The starting design is a 66-residue minibinder with three helices, the first and third of which lie against the target, bacterial large ribosomal subunit protein bL9.

Target sequence: MKLILQEKVANLGNIGDQVVVKPGYARNFLLPLGKAVPATPEHIAEFEKQRAELEKAAAELLAKAKARAKKLEDKSFKITANASDEGRLFGSIGPREIAQAITEAGIEIEKREVDLSQGPIRQVGEYEVPLRLHTDVSVNVKIEVAPENSNS

Starting binder sequence: SPEDEFEKLLKFLEKKYKGEEVKRKAKKLRREVERMMRNAGMSPSELQREMYNMLLRLLFEIKKNQ

Computed backbone of the complex, before any changes:
Amino acid sequence: MKLILQEKVANLGNIGDQVVVKPGYARNFLLPLGKAVPATPEHIAEFEKQRAELEKAAAELLAKAKARAKKLEDKSFKITANASDEGRLFGSIGPREIAQAITEAGIEIEKREVDLSQGPIRQVGEYEVPLRLHTDVSVNVKIEVAPENSNS
Amino acid sequence: SPEDEFEKLLKFLEKKYKGEEVKRKAKKLRREVERMMRNAGMSPSELQREMYNMLLRLLFEIKKNQ
Repeated sequence: MKLILQEKVANLGNIGDQVVVKPGYARNFLLPLGKAVPATPEHIAEFEKQRAELEKAAAELLAKAKARAKKLEDKSFKITANASDEGRLFGSIGPREIAQAITEAGIEIEKREVDLSQGPIRQVGEYEVPLRLHTDVSVNVKIEVAPENSNS
Repeated sequence: SPEDEFEKLLKFLEKKYKGEEVKRKAKKLRREVERMMRNAGMSPSELQREMYNMLLRLLFEIKKNQ
């Protein structure tokens, strides 16, 4: 008996898998408990429609990430912070501060998309920071950390 | 990461299919993912596959109520 799984079934498969099982297993366990439906053309089409919708949503997220990456390409962003005369920051610049600076410049970036694997920035200077916008999309941006201008 | 992709897709579904039942199911899925992340023994590919299947089941349940 050919079925489509409606949920994960141990040692058989996952939702959407088409499986062939003994008729007794289907009639006494899988079908009555709602764990599977017959693999009819109608049920196959319904499942493929829902899969296609999820894939479309995933494709839209990828496209949005690519569009953001294109806007960020070869861009630089300036962050001012309190620093000593020698350029040491009194605090640090982390992913949150970088994401905020880029978002304020018009491109929405979340702190979890900022890759500071070397740790927070503690010195004035110019840094190249990777942004991980999607599993398949990354872009490097330049971050200029400058001392706050106190001469007014 | 698989967790970040899961959360983005889940938020997309929550925005598209507004309702208290969708919010309740989404909250339950987030807790299930947290428990799954705490339990060692899954490879990154297995984790990604399980998260995708959770989203697919949610979408199917949403459509069944329309």

From helix 1, binder L9 and F12 rest on a nonpolar patch formed by target A57, A58 and L61. From helix 3, binder Y52, L55, L56 and L59 gather around target L54, while F60 lies against target Q6. Salt bridges to target E7, E53, R112 and E113 border these contacts.

All structures and binding outcomes described here are computed predictions, not measurements. Each mutant is compared with the parent, the best design up to that point.

What does K8E/L29I/Y52M/N53D do to the starting design? This mutant is predicted to bind more weakly, and it cannot be placed reliably on the target. In the parent, binder K8 pairs with target E113 and hydrogen-bonds to the backbone of target L133, binder Y52 touches target L54, and binder N53 meets target N14 and I15. Binder L29, in helix 2, has no lasting contact. Two new negative charges could upset the interface, but without a dependable structure the cause stays open.

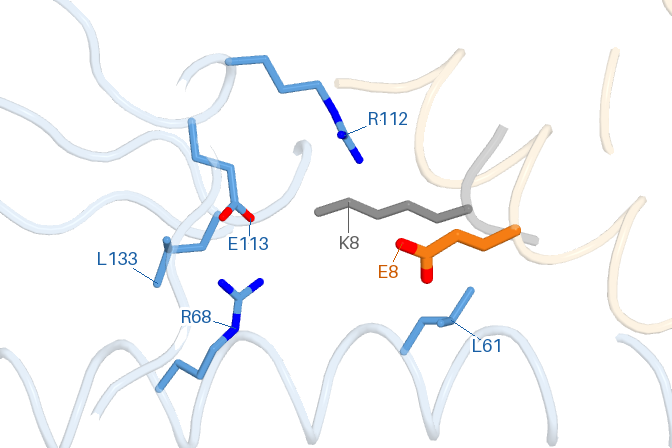
K8E near target L61, R68, R112, E113 and L133, with the old side chain in gray, the new one in orange and target residues in blue. Here and below, any dashes link polar atoms that lie close in one sampled model; some don't hold up in repeat predictions, and the text doesn't count them.

How does L9Y/L59S fare? The modelled interface deteriorates sharply, and no trustworthy arrangement emerges. In the parent, binder L9 covers target A57, A58 and L61, and binder L59 lies across target Q50, E53 and L54. Tyrosine may be too bulky for the first site, and serine too small and polar for the second. Either mutation could account for the loss.

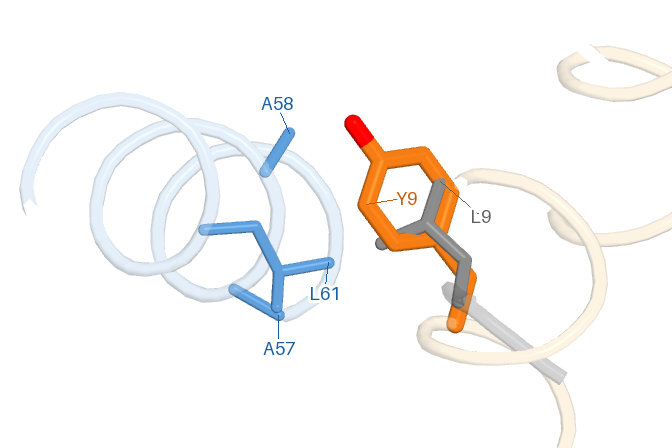
L9Y beside target A57, A58 and L61.

What happens with L56F/K63F? The pair is predicted to weaken binding, again leaving the binder's position uncertain. Binder L56 normally fits against target F47, R51 and L54, while binder K63 touches target Q50 and forms a salt bridge with target E53. Phenylalanine cannot supply that charge pair, and two rigid rings may be hard to accommodate on this face of helix 3.

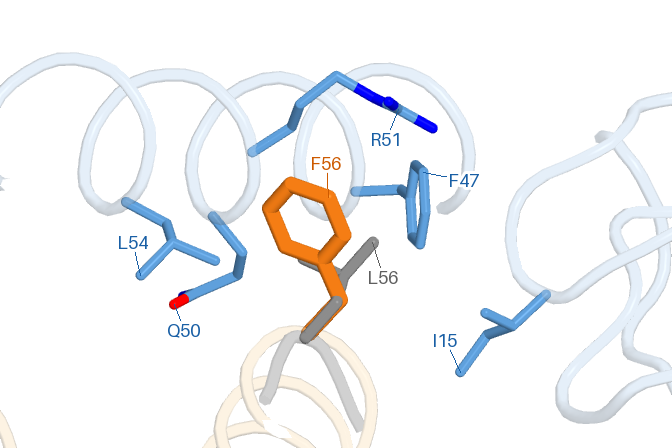
L56F among target I15, F47, Q50, R51 and L54.

What is the effect of Q48K/F60I? The mutant is predicted to bind more tightly and becomes the parent. Where binder F60 met only target Q6, I60 nestles against target I15, F47 and Q50. Binder L56 also gains target I15 and Q50, although binder R57 loses I15. Position 48 makes no consistent contact as either residue, so the likelier explanation is that a compact, branched side chain at 60 lets helix 3 settle onto the nonpolar surface.

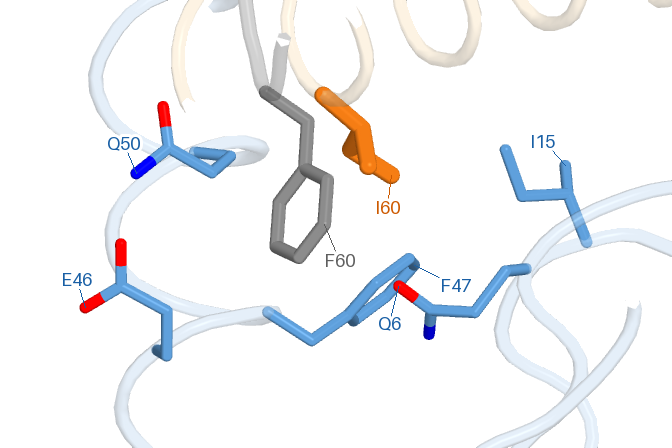
F60I with target Q6, I15, E46, F47 and Q50.

How does K8D/F12I/P44K compare with this parent? It comes out ahead in the prediction, and all three mutations are carried forward. Binder K8 paired with target E113 but also sat near the like charge of target R68. D8 gives up that pair and the backbone bond to target L133, forms a salt bridge with target R112, and still touches target L61. At binder position 12, the contact shifts from target A57 to L61, while position 44 stays clear of the target. A better charge match and snugger packing are both plausible contributors.

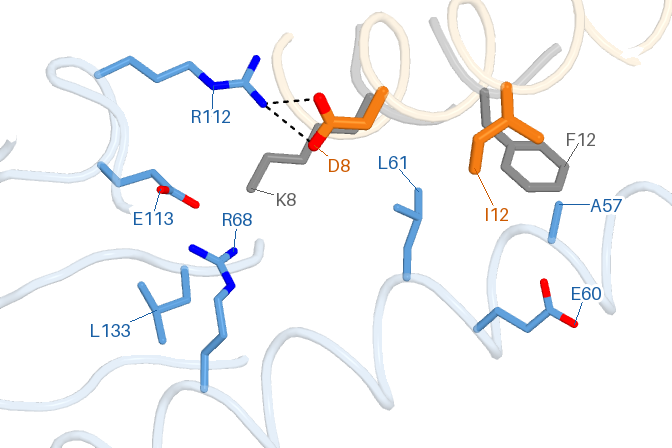
K8D and F12I near target A57, E60, L61, R68, R112, E113 and L133.

Does S1L/Y52F/K64N make a difference? Predicted binding is about the same, so the parent stays. Binder L1 keeps the backbone hydrogen bond to target T135 and adds contact with target R132. Binder F52 keeps target L54 and adds E55, suggesting that the tyrosine hydroxyl is dispensable. Binder N64 loses the bond that lysine made to the backbone of target G34. These gains and losses may cancel, or each may matter little.

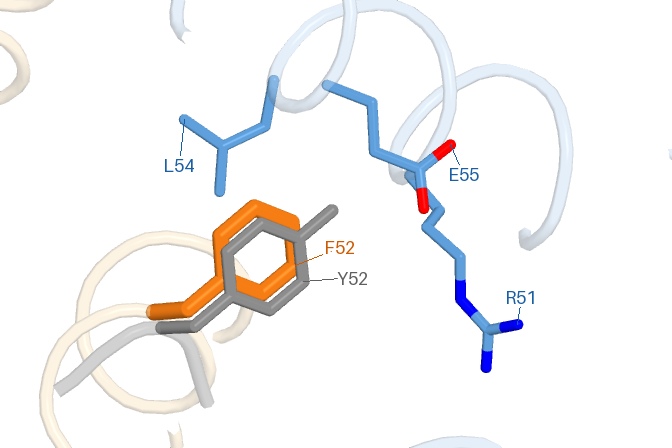
Y52F beside target R51, L54 and E55.

Where does D4Y/Y17K/Y52M/I60F land? It comes out behind in the prediction. Binder F60 returns to target Q6, giving up isoleucine's contacts with target I15, F47 and Q50, and binder L56 loses I15 too. Target E53 loses its hydrogen bond from binder Y17, its contact with binder L59 and its salt bridge with binder K63. The new K17 offers no steady replacement despite its positive charge. Binder Y4 still leans on target R112, without aspartate's salt bridge, and binder M52 still meets target L54. The losses are concentrated around positions 17 and 60, making those mutations the main suspects.

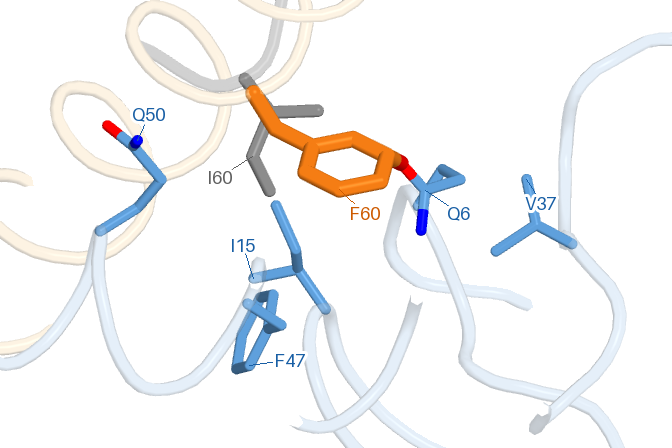
I60F with target Q6, I15, V37, F47 and Q50.

What about P2V/N39A? The prediction is essentially unchanged, and neither mutation is kept. Binder position 2 only grazes target T135, whether proline or valine, and position 39 in helix 2 has no regular contact either way. Both appear to tolerate these small nonpolar replacements.

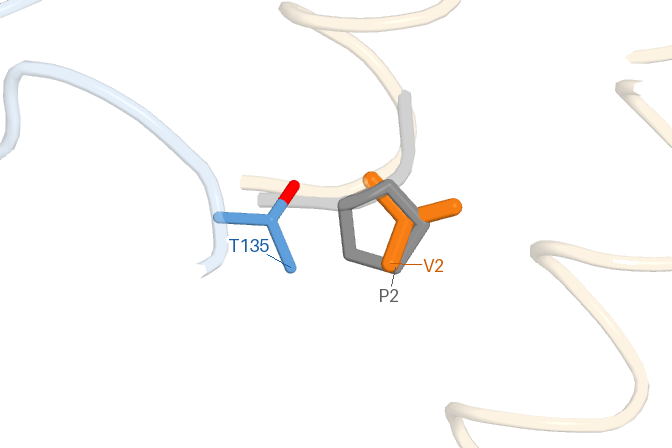
P2V next to target T135.

What follows from P2K/D8E/N53D/I60T? The modelled interface deteriorates. Binder T60 hydrogen-bonds to target Q50 but loses isoleucine's packing against target I15, F47 and Q50. Binder E8 keeps its charge and its contact with target L61, yet no longer pairs with target R112, a reminder that salt bridges depend on geometry. Binder K2 still only brushes target T135, and binder D53 still touches target I15. The new hydrogen bond probably cannot make up for the lost packing and charge pair.

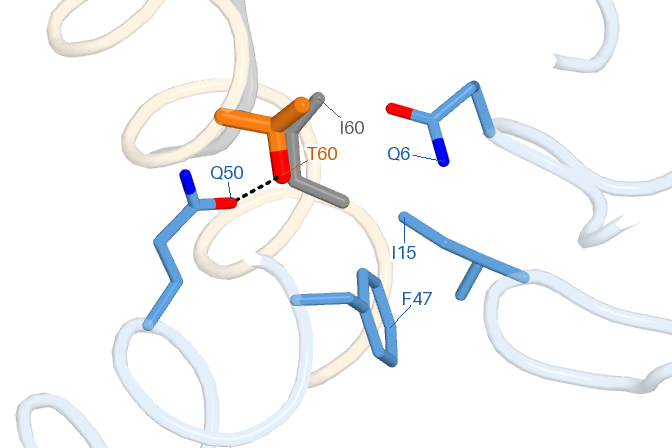
I60T among target Q6, I15, F47 and Q50.

How does P2V/D4Y/Y52M/K64R turn out? The combination is predicted to strengthen binding and takes over as the parent. Binder V2 now makes a backbone hydrogen bond to target T135. Binder Y4 lies against target R112 without the old salt bridge, M52 stays on target L54, and R64 retains the bond to the backbone of target G34. Binder I60 also picks up target Q6. No single mutation can take the credit: P2V appeared earlier in a neutral mutant, and D4Y and Y52M in one that fell behind, so their companions seem to matter.

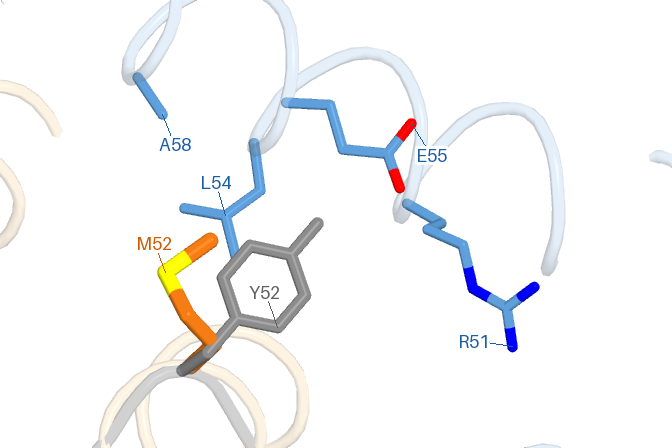
Y52M near target R51, L54, E55 and A58.

What does Y4D/G19P bring? This mutant is predicted to bind more weakly, even though binder D4 regains its salt bridge with target R112. Binder K16 and M52 add contacts with target E53 and E55, respectively, while binder L59 loses E53. Tyrosine's broad ring may suit the arginine better, particularly as binder D8 already offers it a negative charge. Alternatively, proline may strain the binder's loop at position 19, which has no steady target contact.

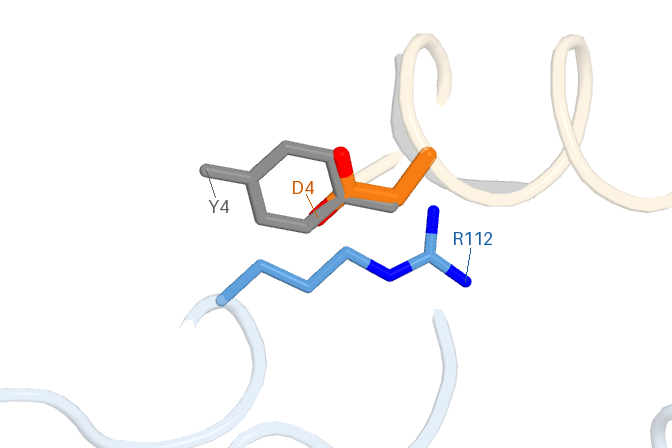
Y4D beside target R112.

How does the design respond to E20G/E21L/N53D? It comes out about level in the prediction, and the parent is retained. Binder positions 20 and 21, in helix 2, do not engage the target before or after. Binder D53 rests on target I15 just as asparagine did. The similarly shaped aspartate seems acceptable here, which suggests that it need not have caused the earlier setbacks that included it.

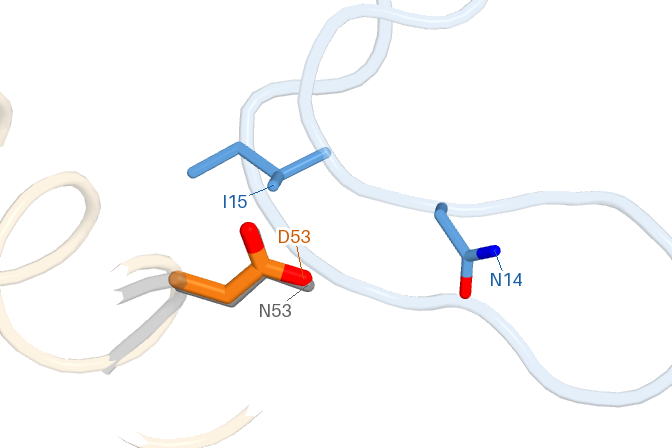
N53D next to target N14 and I15.

What is the result of K16A/L56Y? The mutant is predicted to bind much more weakly. Alanine removes the salt bridge from binder K16 to target E53. Binder Y56 keeps leucine's contacts with target I15, F47, Q50 and R51 and even adds a hydrogen bond to the backbone of F47, but binder R64 loses its bond to target G34. The larger ring may nudge helix 3 out of place, although its effect cannot be separated from that of the missing lysine.

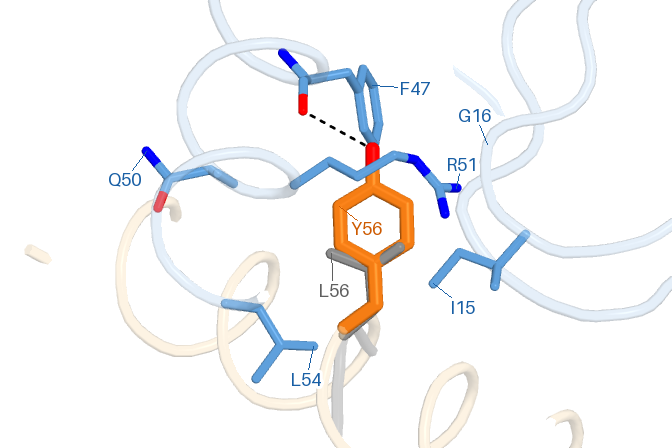
L56Y among target I15, G16, F47, Q50, R51 and L54.

What becomes of L9S/R57H/L59V/R64T? It is predicted to weaken binding. Binder S9 hardly reaches target L61, where leucine covered target A57, A58 and L61. Binder H57 touches target E7 without arginine's salt bridge, V59 shifts from target Q50 and E53 to L54, and T64 no longer reaches target G34. Binder Y17 also loses its hydrogen bond to target E53. New contacts from binder L13, K44 and K48 to target L54, D136 and T135, respectively, apparently do not compensate for shortening four interface side chains.

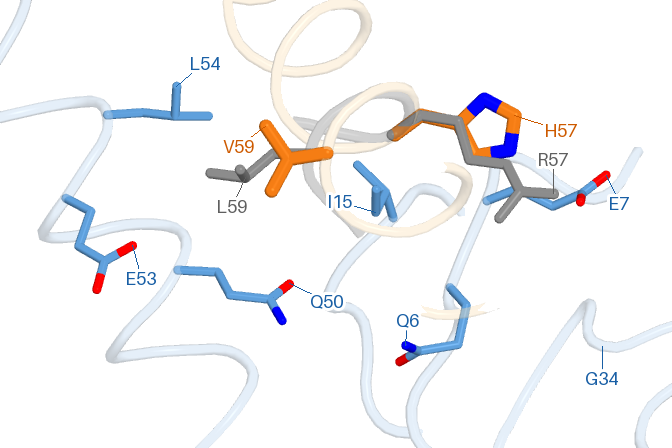
R57H and L59V with target Q6, E7, I15, G34, Q50, E53 and L54.

Does E5D/R57M shift the balance? Predicted binding shows no clear change, and the mutant is set aside. Binder E5 touches target H134 and hydrogen-bonds to target T135; D5 bonds to both, including the backbone of T135. Binder M57 keeps arginine's contact with target E7 but cannot form its salt bridge. The extra hydrogen bonds may offset that loss, or the salt bridge may contribute little.

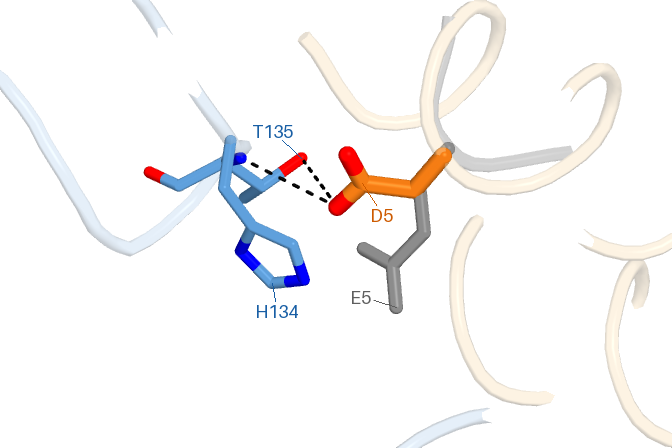
E5D beside target H134 and T135.

How does E3P/R49K/N53D perform? It falls behind the parent in the prediction. Binder P3 and K49, at positions previously clear of the target, only skim target T135 and N14, respectively, and binder D53 stays on target I15. Binder Y4 gains target E113, but S1 and V2 both lose their backbone bonds to target T135, and I12 loses target L61. Proline restricts the backbone and has no amide hydrogen, so it may reshape the start of helix 1.

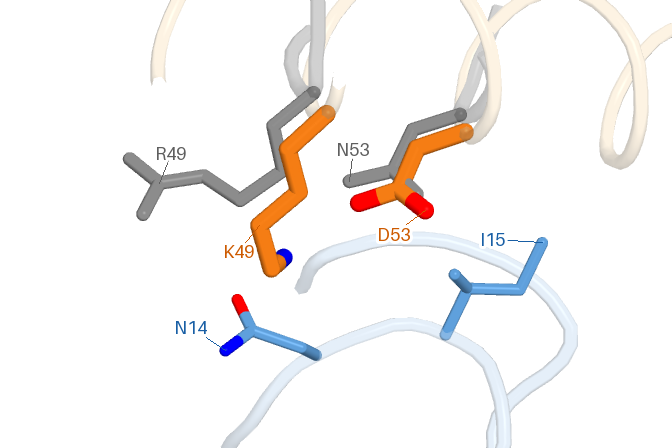
N53D and R49K near target N14 and I15.

What does Y4G/L56F do? The modelled interface deteriorates. Binder G4 loses nearly all of tyrosine's contact with target R112, and glycine may also loosen the helix. Binder F56 touches the same target residues as leucine, but its neighbours rearrange: R57 trades packing on target E7 for I15, I60 trades target Q6 for Q50, and R64 bonds to target Q6 instead of G34. Every mutant with an aromatic residue at 56 fares worse, which hints at crowding, though each also carries a second mutation.

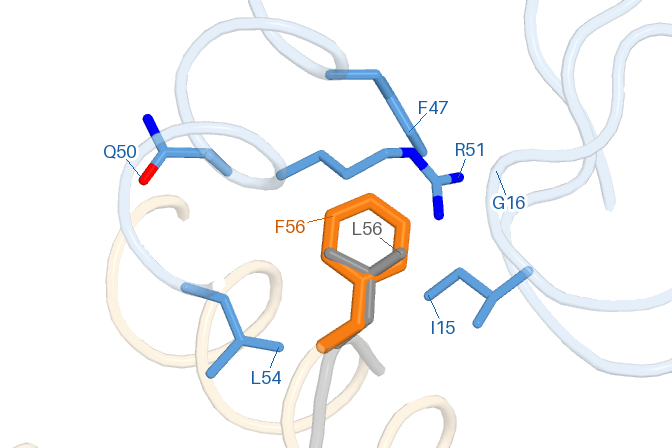
L56F with target I15, G16, F47, Q50, R51 and L54.

The best design overall combines Q48K/F60I, K8D/F12I/P44K and P2V/D4Y/Y52M/K64R. It is predicted to bind much more tightly than the starting design, and its interface is modelled with confidence.

Final binder sequence: SVEYEFEDLLKILEKKYKGEEVKRKAKKLRREVERMMRNAGMSKSELKREMMNMLLRLLIEIKRNQ

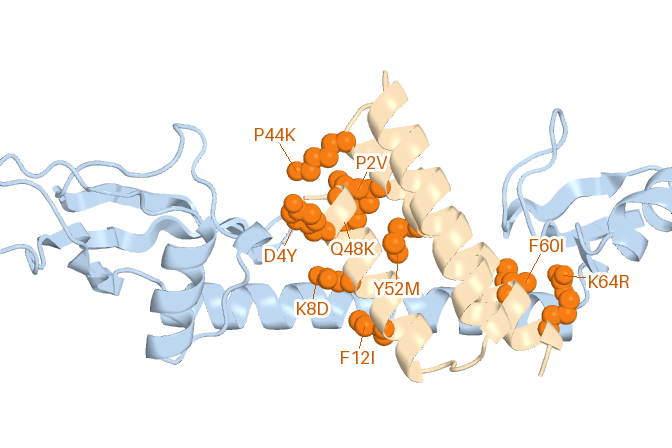
The whole final complex, with the target in pale blue, the binder in pale orange and side chains that differ from the start as orange spheres.

For this target, the predictions favor medium-sized aliphatic side chains at the centre of the interface. Binder L9 and I12 cover the target's A57, A58 and L61 patch. Binder L56 and I60 fit around target I15 and F47, with M52 and L55 on target L54, and L59 against target Q50 and E53.

Around that core, they favor well-placed polar partners. Binder K16, Y17 and K63 surround target E53, while D8 and Y4 offer target R112 a negative charge and a ring. Binder R64 reaches the backbone of target G34, and the binder's N-terminal backbone and E5 hold target T135. Binder R57 pairs with target E7 and K48 with target D136, though neither salt bridge is shown to be essential.

The predictions argue against aromatic rings at binder positions 9, 56 and 60, small or polar replacements at 9, 59 and 60, removing the partners of target E53, and proline at position 3. Because mutations always come in groups, these are trends across mutants. Overall, the predictions favor preserving a close nonpolar fit over adding a lone hydrogen bond or salt bridge.